# Reading a Binding Site Through Its Phenylalanine: Nanobody Mutations Against a Reductase Subunit

Start with one residue of the target: a phenylalanine in a loop, its aromatic ring open to whatever comes near. Beside it lie a tyrosine, a proline and a leucine, and a short way off are two glutamates. What should a binder bring to a surface that is greasy in the middle and acidic at one side?

The target is the oxygenase reductase subunit of phthalate 4,5-dioxygenase, or possibly one domain of it. The binder is a nanobody, a single antibody domain that reaches its target mainly through three loops, CDR1, CDR2 and CDR3. Every structure and every verdict on binding here is inferred by computation; nobody has measured any of it.

Target sequence: MKKIEINSTITINDSSNNSLLETLEDQGIIAESQCRNGDCGSCRCTLVSGEVSYSTFPLAFLAPNEILPCVCKAETSLVIKDLNYQLLNDRKTKNDSK

Starting nanobody: QVQLVETGGGLVQTGGSLRLSCKASGRDLGDYAFGWFRQAPGKERDFVAKIGWSGSDTTYADSVKGRFTISRDNASNMVYLLMNNLKPEDTAVYYCAAFPLRVRPGPDYPIYLYWGQGTQVTVSS

A model of the two together, with the target as the first chain:
């Protein structure tokens, strides 16, 4: 099970074969996105450590250490920063149980 | 490292066809996606087509869709661009590019595209 640390504030577990963006969304972390195909760059963030693999040749411009969660997936545990996101807290954290 | 050499450019009449070739050499070429870009005089380099490591994941710019076909031959490490129904606006220097599909941070970061030297395509009216 891979761990993804986000912006030094949140850590989630990744056990999926999904894109990094979809993995974040499944955990209630709604990152900025528009195209979801690597062309616009809205989902970009900075990879601090770990390895990702891309599913396609991204066309968006990437500055040093930038990645596109919409078209890559975690191959190892990751540390990422500079991710623009909101939490699904308007849905209420309904599972306070257990 | 990856090295790319394009061939097959030339002068062709409107409506004609050309096939561009890109010979790739280097280690672990299966870890790369490849693409074709073009640059017309006075314009920026534009995307034309790309192909994934498996050879089946292809994407085309709208301006060439239906006319151009990208393919790769893993046995010969060749990437091709078959260009049919050529138009004067297709006139450009065509570049082959390689993109590494696995990325991690490091002292040589960022990941750079590898580019060929380009081949001129001129479509006369």
């Amino acid at each position: 099970m891979k761990k993804i640390e986000i912006n030094s504030t949140i850590t989630i577990n990744d056990s999926s074969n999904n894109s990094l963006l979809e993995t974040l969304e499944d955990q209630g972390i709604i990152a900025e996105s528009q195209c979801r195909n690597g062309d616009c760059g809205s989902c970009r963030c900075t990879l601090v450590s770990g390895e990702v693999s891309y599913s396609t040749f991204p066309l968006a411009f990437l500055a040093p250490n930038e990645i596109l969660p919409c078209v890559c997936k975690a191959e190892t545990s990751l540390v990422i920063k500079d991710l623009n996101y909101q939490l699904l807290n308007d849905r209420k954290t309904k599972n306070d149980s257990k | 490292q990856v090295q790319l050499v394009e061939t097959g450019g030339g002068l062709v009449q409107t409506g004609g066809s050309l096939r561009l070739s890109c010979k790739a050499s280097g280690r672990d070429l299966g870890d790369y996606a490849f693409g074709w870009f073009r640059q017309a005089p006075g314009k920026e380099r534009d995307f034309v087509a790309k192909i994934g490591w498996s050879g089946s994941d292809t994407t085309y710019a709208d301006s060439v869709k239906g006319r151009f076909t990208i393919s790769r031959d893993n046995a010969s490490n060749m990437v091709y661009l078959l260009m049919n129904n050529l138009k004067p606006e297709d006139t450009a220097v065509y570049y082959c590019a390689a993109f590494p599909l696995r990325v991690r941070p490091g002292p040589d970061y960022p990941i750079y595209l590898y580019w060929g030297q380009g081949t001129q395509v001129t479509v006369s009216s």

Residues are numbered sequentially along each chain, not by an antibody scheme. The central phenylalanine is the target's F57, with Y54, P58 and L59 around it and E51 and E75 as the acidic pair. In the starting model, the binder's A33, F37, K50, F99 and L113 all touch F57. Its CDR3 also runs along the target strand from L47 to Y54, pairing backbone to backbone at V52 and Y54. Each trial below changes the parent sequence, meaning the best design so far.

## Trial 1: F99Q

F99 sits in the binder's CDR3 and lies against the target's Y54, F57 and P58. What happens if its aromatic ring gives way to glutamine, a polar side chain?

Result: F99Q is predicted to impair binding, and the parent sequence stays. The model no longer places residue 99 with any confidence. A likely reason is that a polar amide is a weak substitute for an aromatic ring among such hydrophobic neighbours.

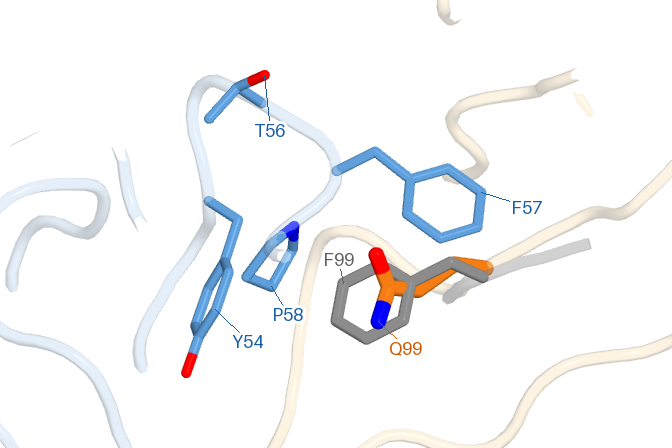
Close-up of F99Q, with the old side chain in gray, the new one in orange and the target's Y54, T56, F57 and P58 in blue. Each close-up shows one of several predicted models, with close polar atoms joined by dashes; the discussion ignores those that don't recur across predictions.

## Trial 2: K50N

K50, in CDR2, does two jobs. Its side chain hydrogen-bonds to the target's T56 and to the backbone of F57, and it also rests against F57. Can asparagine, polar but shorter and uncharged, do the same?

Result: the mutant is a poorer predicted binder, so K50 is kept. N50 still touches F57, but both hydrogen bonds are gone. Asparagine is probably too short to make them from this position.

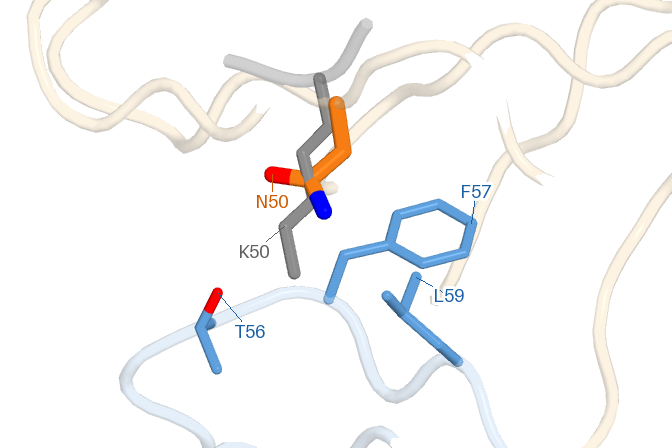
Close-up of K50N with the target's T56, F57 and L59.

## Trial 3: F34M/G35R

These neighbours in CDR1 make only glancing contact with F57. The double mutation turns F34 into methionine, flexible and not aromatic, and G35 into arginine, long and charged. Does a position with so little contact have room for such changes?

Result: predicted affinity decreases by a large margin, and the parent sequence is unchanged. Neither new side chain gets a reliable placement. Swapping glycine for arginine adds a great deal of bulk and a charge, which may disturb the region, but the two mutations came together and the blame cannot be divided.

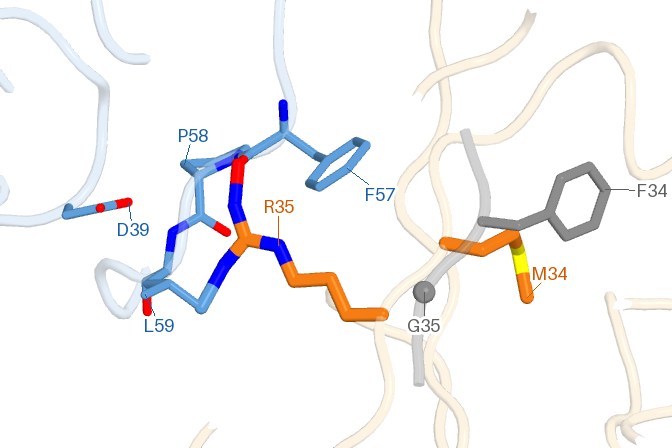
Close-up of F34M/G35R with the target's D39, F57, P58 and L59.

## Trial 4: P105A

P105 is in CDR3, where it touches L47, V48 and S49 on the target strand. Alanine is smaller and offers less surface, but it also lacks proline's rigid ring. Which matters more here?

Result: P105A is predicted to improve binding, and it becomes part of the parent sequence. A105 gives up the contact with V48 and keeps those with L47 and S49, while its backbone now pairs with the backbone of the target's G50. Relief from proline's constraint probably allows that extra pairing.

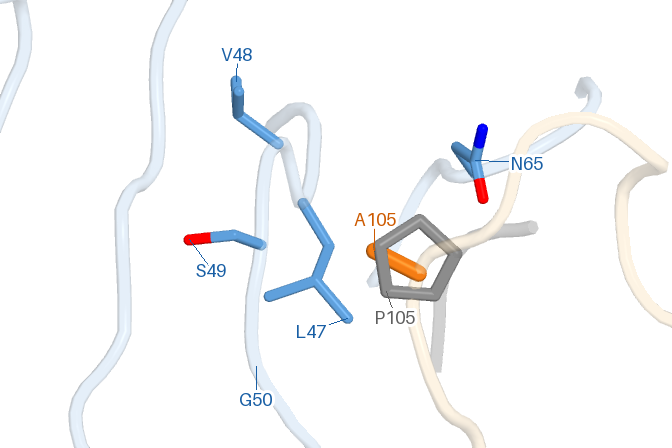
Close-up of P105A with the target's L47, V48, S49, G50 and N65.

## Trial 5: W53K

W53 belongs to CDR2 but has no steady contact with the target. The mutation replaces this large aromatic side chain with lysine, which is flexible and positively charged. Should a residue outside the interface matter at all?

Result: the lysine version is predicted to bind better, and K53 joins A105 in the parent sequence. Yet K53 has no steady target contact either, so the contacts do not explain the gain. The target does carry acidic residues, and a general attraction to positive charge is possible, but nothing in the model confirms it.

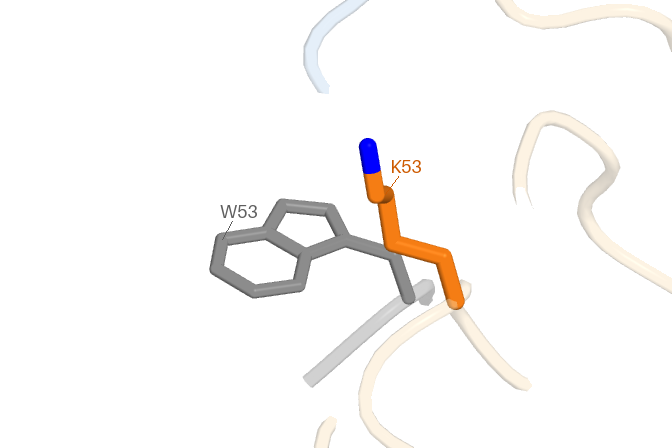
Close-up of W53K, with no target residue near enough to be drawn.

## Trial 6: D28G

D28, in CDR1, is another residue with no steady hold on the target. Glycine removes its negative charge and its whole side chain. Does the prediction notice?

Result: predicted binding is about the same, and the parent sequence keeps D28. G28 touches nothing on the target. Elsewhere, the binder's Y109 loses its contact with P64, apparently at little cost.

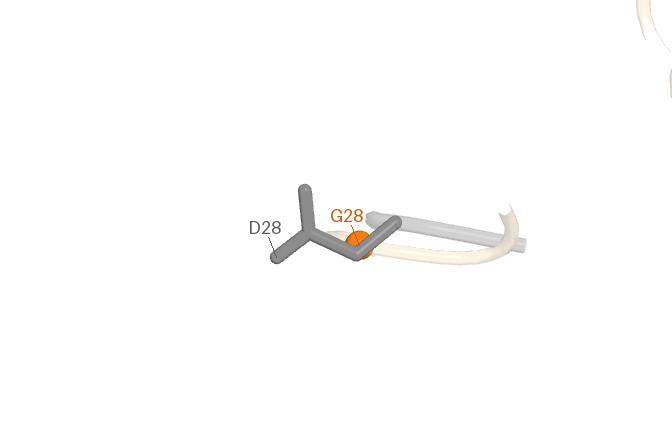
Close-up of D28G, with no target residue near enough to be drawn.

## Trial 7: F99S/R102K

Two CDR3 residues change together. F99 covers Y54, F57 and P58, while R102 forms salt bridges with both E51 and E75. Serine is small and polar; lysine keeps the positive charge of arginine. How does the pair fare?

Result: the double mutation is predicted to diminish binding severely, so it is not carried forward. S99 reaches only F57, and K102 touches S53 without either salt bridge. Lost aromatic surface and lost charge pairing could both contribute, in proportions this trial cannot settle.

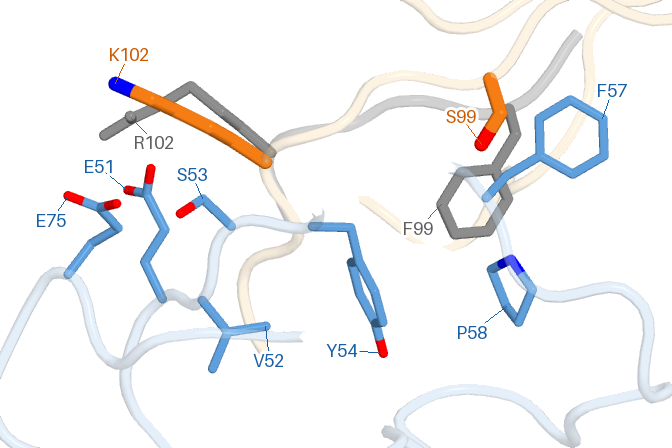
Close-up of F99S/R102K with the target's E51, V52, S53, Y54, F57, P58 and E75.

## Trial 8: F99L

Now position 99 changes alone. F99 still lies on Y54, F57 and P58, and leucine is hydrophobic, as phenylalanine is, but has no ring. Is greasiness enough?

Result: predicted affinity decreases greatly, and F99 stays. L99 keeps F57 and P58 but loses Y54, and Y109 again lets go of P64. Since leucine is hydrophobic too, the likelier shortfall is the flat aromatic surface.

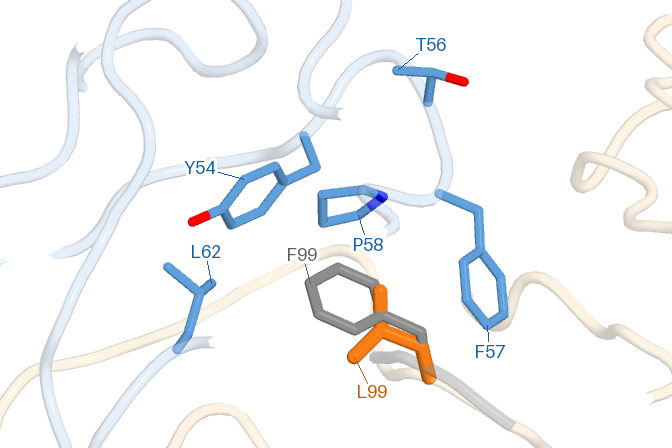
Close-up of F99L with the target's Y54, T56, F57, P58 and L62.

## Trial 9: P110H

P110 lies late in CDR3, at the edge of the interface, where it just brushes the target's N65. Histidine brings a polar ring in place of a rigid one. Can it find something to hold?

Result: there is no real change in predicted binding, and P110 remains. H110 makes an equally faint contact, this time with P64. One marginal touch replaces another, which fits the flat outcome.

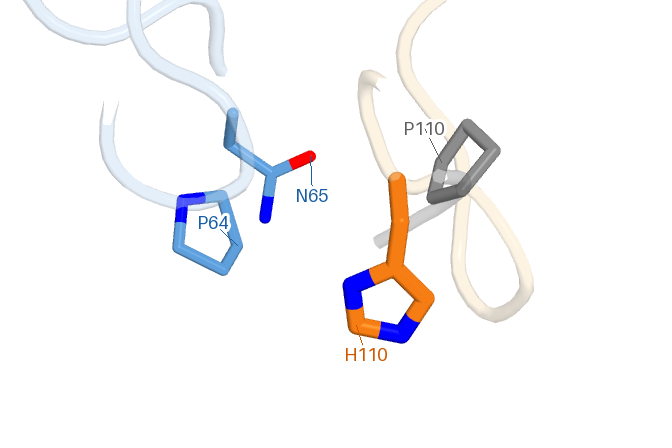
Close-up of P110H with the target's P64 and N65.

## Trial 10: A33E

A33, in CDR1, is a small residue resting against F57. Glutamate is longer and negatively charged, with the means to form hydrogen bonds. Would a more talkative side chain serve better?

Result: A33E is a far poorer predicted binder, and the parent sequence keeps its alanine. This happens even though E33 hydrogen-bonds to T56 and to the backbone of F57, and L101 and A105 each gain a contact. The packing of residue 33 on F57 is lost, as is Y109's contact with P64. A charged group is probably costly in so hydrophobic a spot, and new hydrogen bonds need not repay it.

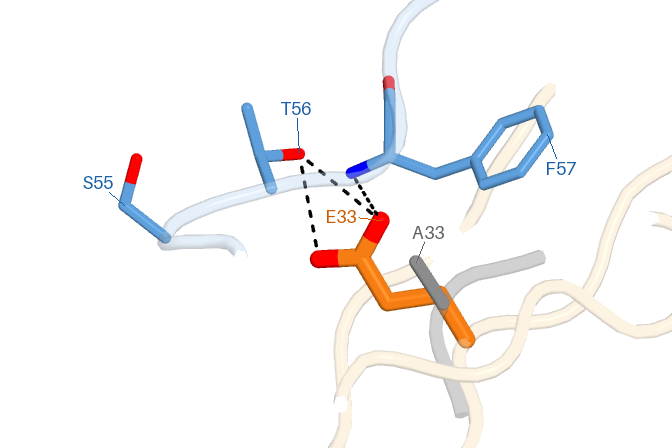
Close-up of A33E with the target's S55, T56 and F57.

## Trial 11: P100N/G106S

Both residues are in CDR3 and both sit at the fringe: P100 skims Y54, and G106 skims N65. Asparagine replaces a rigid proline, and serine replaces a flexible glycine. Can two such quiet positions shift the prediction?

Result: together they are predicted to boost binding, and both enter the parent sequence, beside A105 and K53. N100 has no steady contact and S106 still only skims N65. The changes appear in their neighbours: L101 adds T56, V103 adds V52 and A105 adds V48, while R102 gives up E75 and keeps its salt bridge with E51. Perhaps the altered loop backbone lets CDR3 settle more closely, but the pair shares the credit.

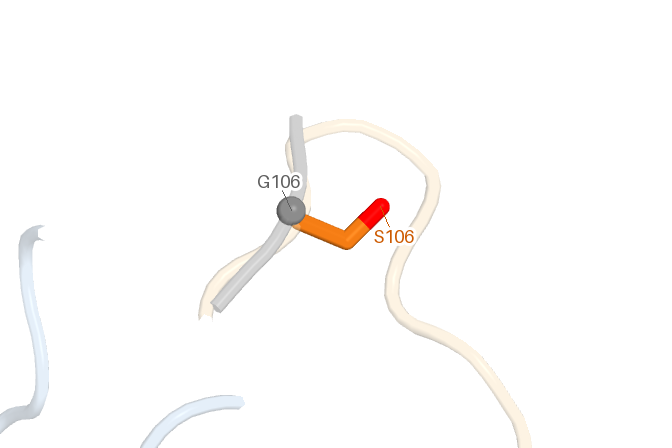
Close-up of G106S, with no target residue near enough to be drawn.

## Trial 12: S54D/A105V

S54, in CDR2, has no steady target contact. A105 touches L47, V48 and S49 and pairs with the backbone of G50. The mutations add a negative charge at 54 and a slightly larger hydrophobic side chain at 105. Does more bulk on the strand help?

Result: the double mutant is predicted to bind worse, and neither mutation is kept. V105 retains every contact of A105, and D54 gains none; the only listed loss is Y109's contact with N65. The contacts therefore leave the drop largely unexplained, and the two changes cannot be told apart.

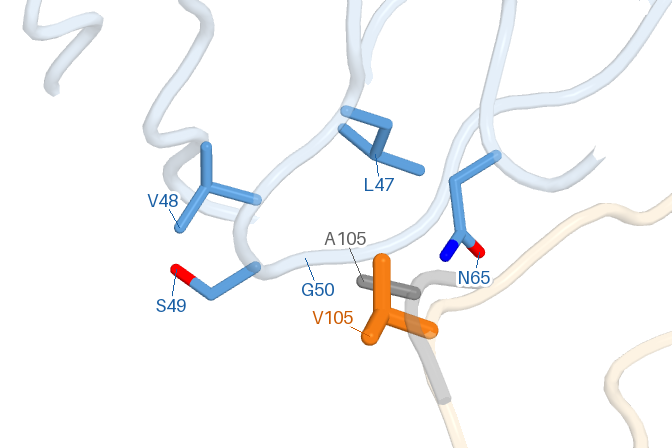
Close-up of A105V with the target's L47, V48, S49, G50 and N65.

## Trial 13: S106G

This trial takes back half of the P100N/G106S pair. S106 only skims N65, and glycine returns in its place while N100 stays. Does the serine matter?

Result: predicted binding holds level, so S106 remains by default. G106 now forms a hydrogen bond from its own backbone to N65, with no visible benefit. Serine at 106 thus seems dispensable, which hints that P100N matters more in the pair, though it is never tested alone.

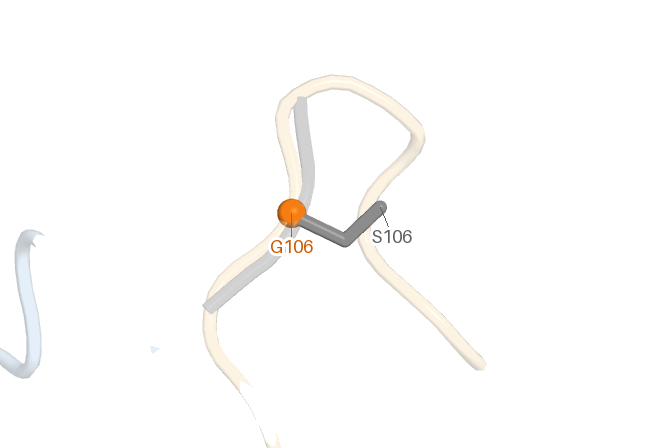
Close-up of S106G, with no target residue near enough to be drawn.

## Trial 14: R102F

R102 now forms a salt bridge with E51 and lies against S53. Phenylalanine has comparable reach but no charge. Is the salt bridge indispensable?

Result: the prediction barely moves, and R102 stays in the parent sequence. F102 touches S53 and E75, while V103 loses its contact with V52. The bulk of the ring may make up for the missing charge.

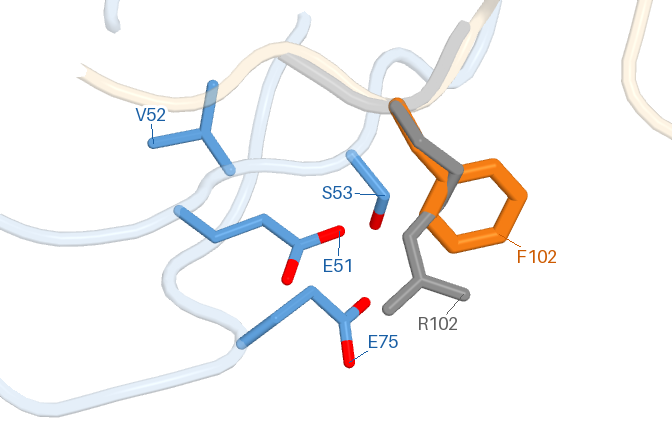
Close-up of R102F with the target's E51, V52, S53 and E75.

## Trial 15: L101Y

L101 is at the heart of CDR3. Its backbone pairs with that of Y54, and it packs against Y54 and T56. Tyrosine is larger, aromatic and carries a hydroxyl. If aromatic surface suits position 99, does it suit 101 as well?

Result: L101Y is predicted to impair binding badly, and the leucine is retained. Y101 preserves all the contacts of L101, and Y112 even gains L62, but V103 loses V52. The likely trouble is size, with the larger side chain straining a closely fitted stretch.

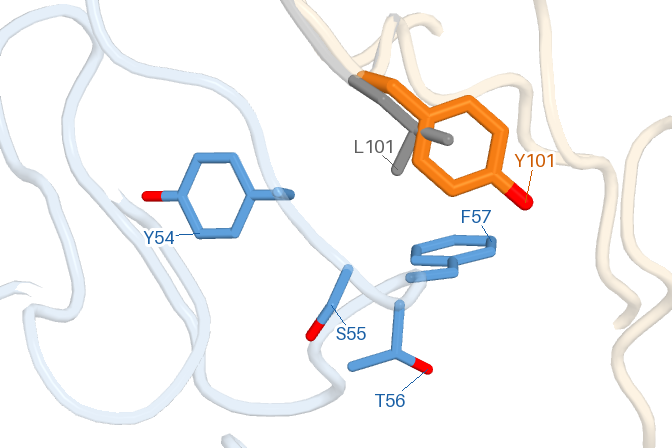
Close-up of L101Y with the target's Y54, S55, T56 and F57.

## Trial 16: A97L/R104K

A97, at the base of CDR3, touches F57, and R104 lies against E51. Leucine enlarges the first; lysine keeps the charge of the second. Do such conservative swaps pass unnoticed?

Result: they do not, for the double mutant is a poorer predicted binder and the parent sequence stands. Both new residues keep their predecessors' contacts, but the framework residue F37 loses F57. Added bulk at 97 could be crowding that area, though R104K cannot be cleared.

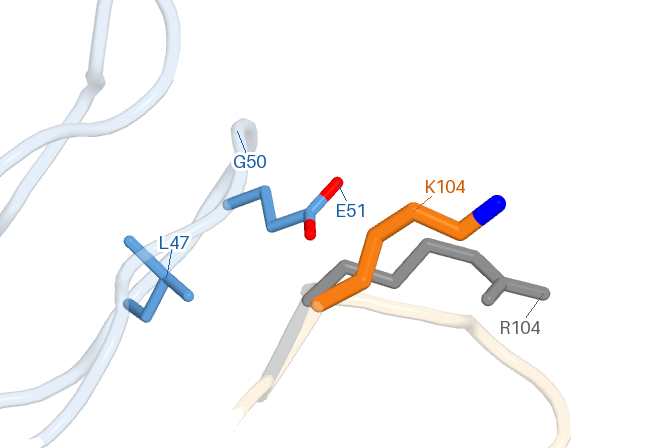
Close-up of R104K with the target's L47, G50 and E51.

## Trial 17: R102G

Position 102 returns. R102 holds E51 by a salt bridge and touches S53, and glycine takes the side chain away altogether. What is left?

Result: predicted affinity decreases sharply, and R102 is kept. G102 has no steady contact and the whole pose shifts. The backbone pairings at L101 and V103 disappear, while R104 picks up a salt bridge with E75 and K50 touches L59. Without a side chain at 102, and with glycine's added flexibility, the loop probably loses an anchor.

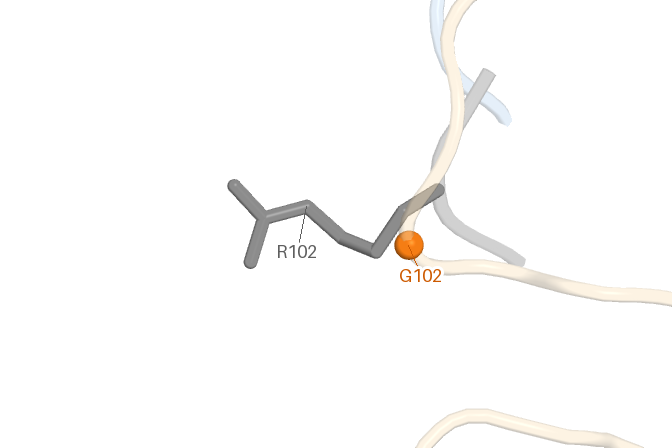
Close-up of R102G, with the old binder laid onto the new pose and no target residue near enough to be drawn.

## Trial 18: K50W/A98F

K50 still makes its hydrogen bonds to T56 and the backbone of F57 and rests on the F57 ring. A98, in CDR3, scarcely meets F57. Both become large aromatics. Does F57 welcome more rings?

Result: the double mutation is predicted to bind far worse, and it is dropped. The model finds no dependable position for either new side chain. Two bulky groups probably overfill the space, and tryptophan cannot replace lysine's charge; which change does more harm is unknown.

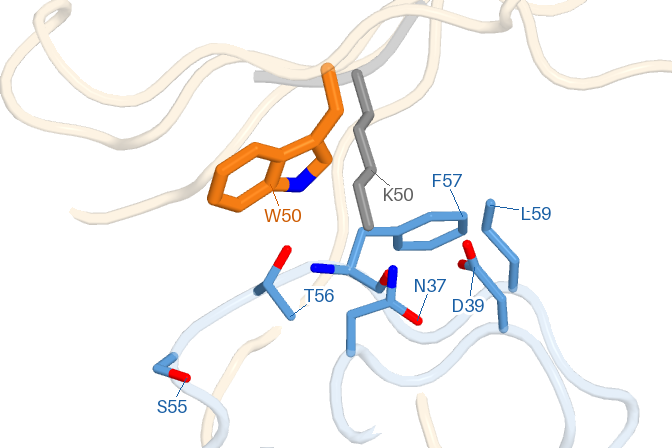
Close-up of K50W with the target's N37, D39, S55, T56, F57 and L59.

## Trial 19: R102Y

One more side chain is tried at 102, where arginine pairs with E51 and touches S53. Tyrosine offers a ring with a polar tip. Does it behave like arginine, or like glycine?

Result: like arginine, since predicted binding is essentially unchanged and the parent sequence stays as it is. Y102 keeps S53 but not the salt bridge, and V103 loses V52. Again, a sizeable side chain seems to be enough.

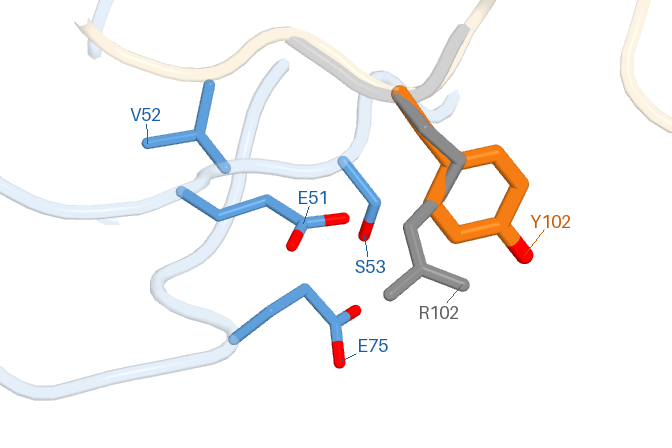
Close-up of R102Y with the target's E51, V52, S53 and E75.

## The design that stands at the end

The overall best is the parent sequence set in trial 11. It carries W53K, P100N, P105A and G106S, and it is predicted to bind far better than the starting nanobody.

Final nanobody: QVQLVETGGGLVQTGGSLRLSCKASGRDLGDYAFGWFRQAPGKERDFVAKIGKSGSDTTYADSVKGRFTISRDNASNMVYLLMNNLKPEDTAVYYCAAFNLRVRASPDYPIYLYWGQGTQVTVSS

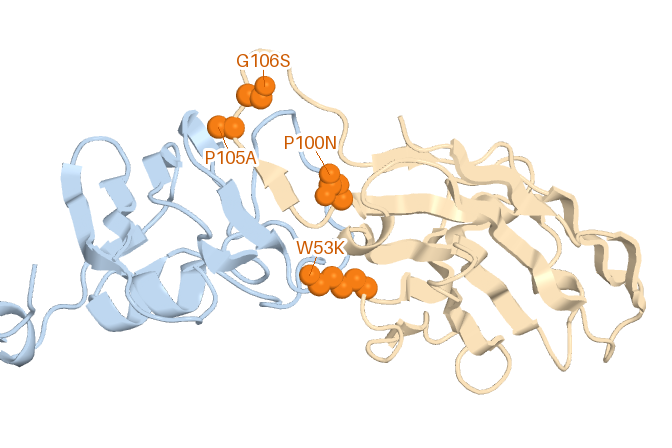
The whole final complex, with the target in pale blue, the binder in pale orange and the side chains that differ from the start as orange spheres.

## What this target wants from a binder

The predictions favor a binder built around F57. At position 99 they favor an aromatic side chain: glutamine and leucine both lose ground alone, and serine does so alongside R102K. At 33 they favor something small and uncharged, since glutamate fares much worse despite its new hydrogen bonds. At 50 they favor lysine, which combines reach, charge and contact with F57. Asparagine falls short there, and tryptophan fails in company with A98F.

Along the target strand, CDR3 does best when its backbone pairing is left intact. Leucine suits 101, where tyrosine is too much. Position 102 needs a side chain of some size: arginine, phenylalanine and tyrosine are nearly equal, while glycine is costly. The salt bridge with E51 therefore looks useful but replaceable. At 105, alanine is favored over proline, and valine offers no evident advantage, though it was tried only with S54D.

Contact alone is an incomplete guide. Lysine at 53 is favored over tryptophan without touching the target, and P100N/G106S helps mainly through its neighbours. Positions 28, 106 and 110 tolerate the single changes tried. What the predictions advise against is charge pressed close to F57 at position 33 and, more tentatively, extra bulk around 34, 35, 97 and 98, where paired mutations leave the cause open.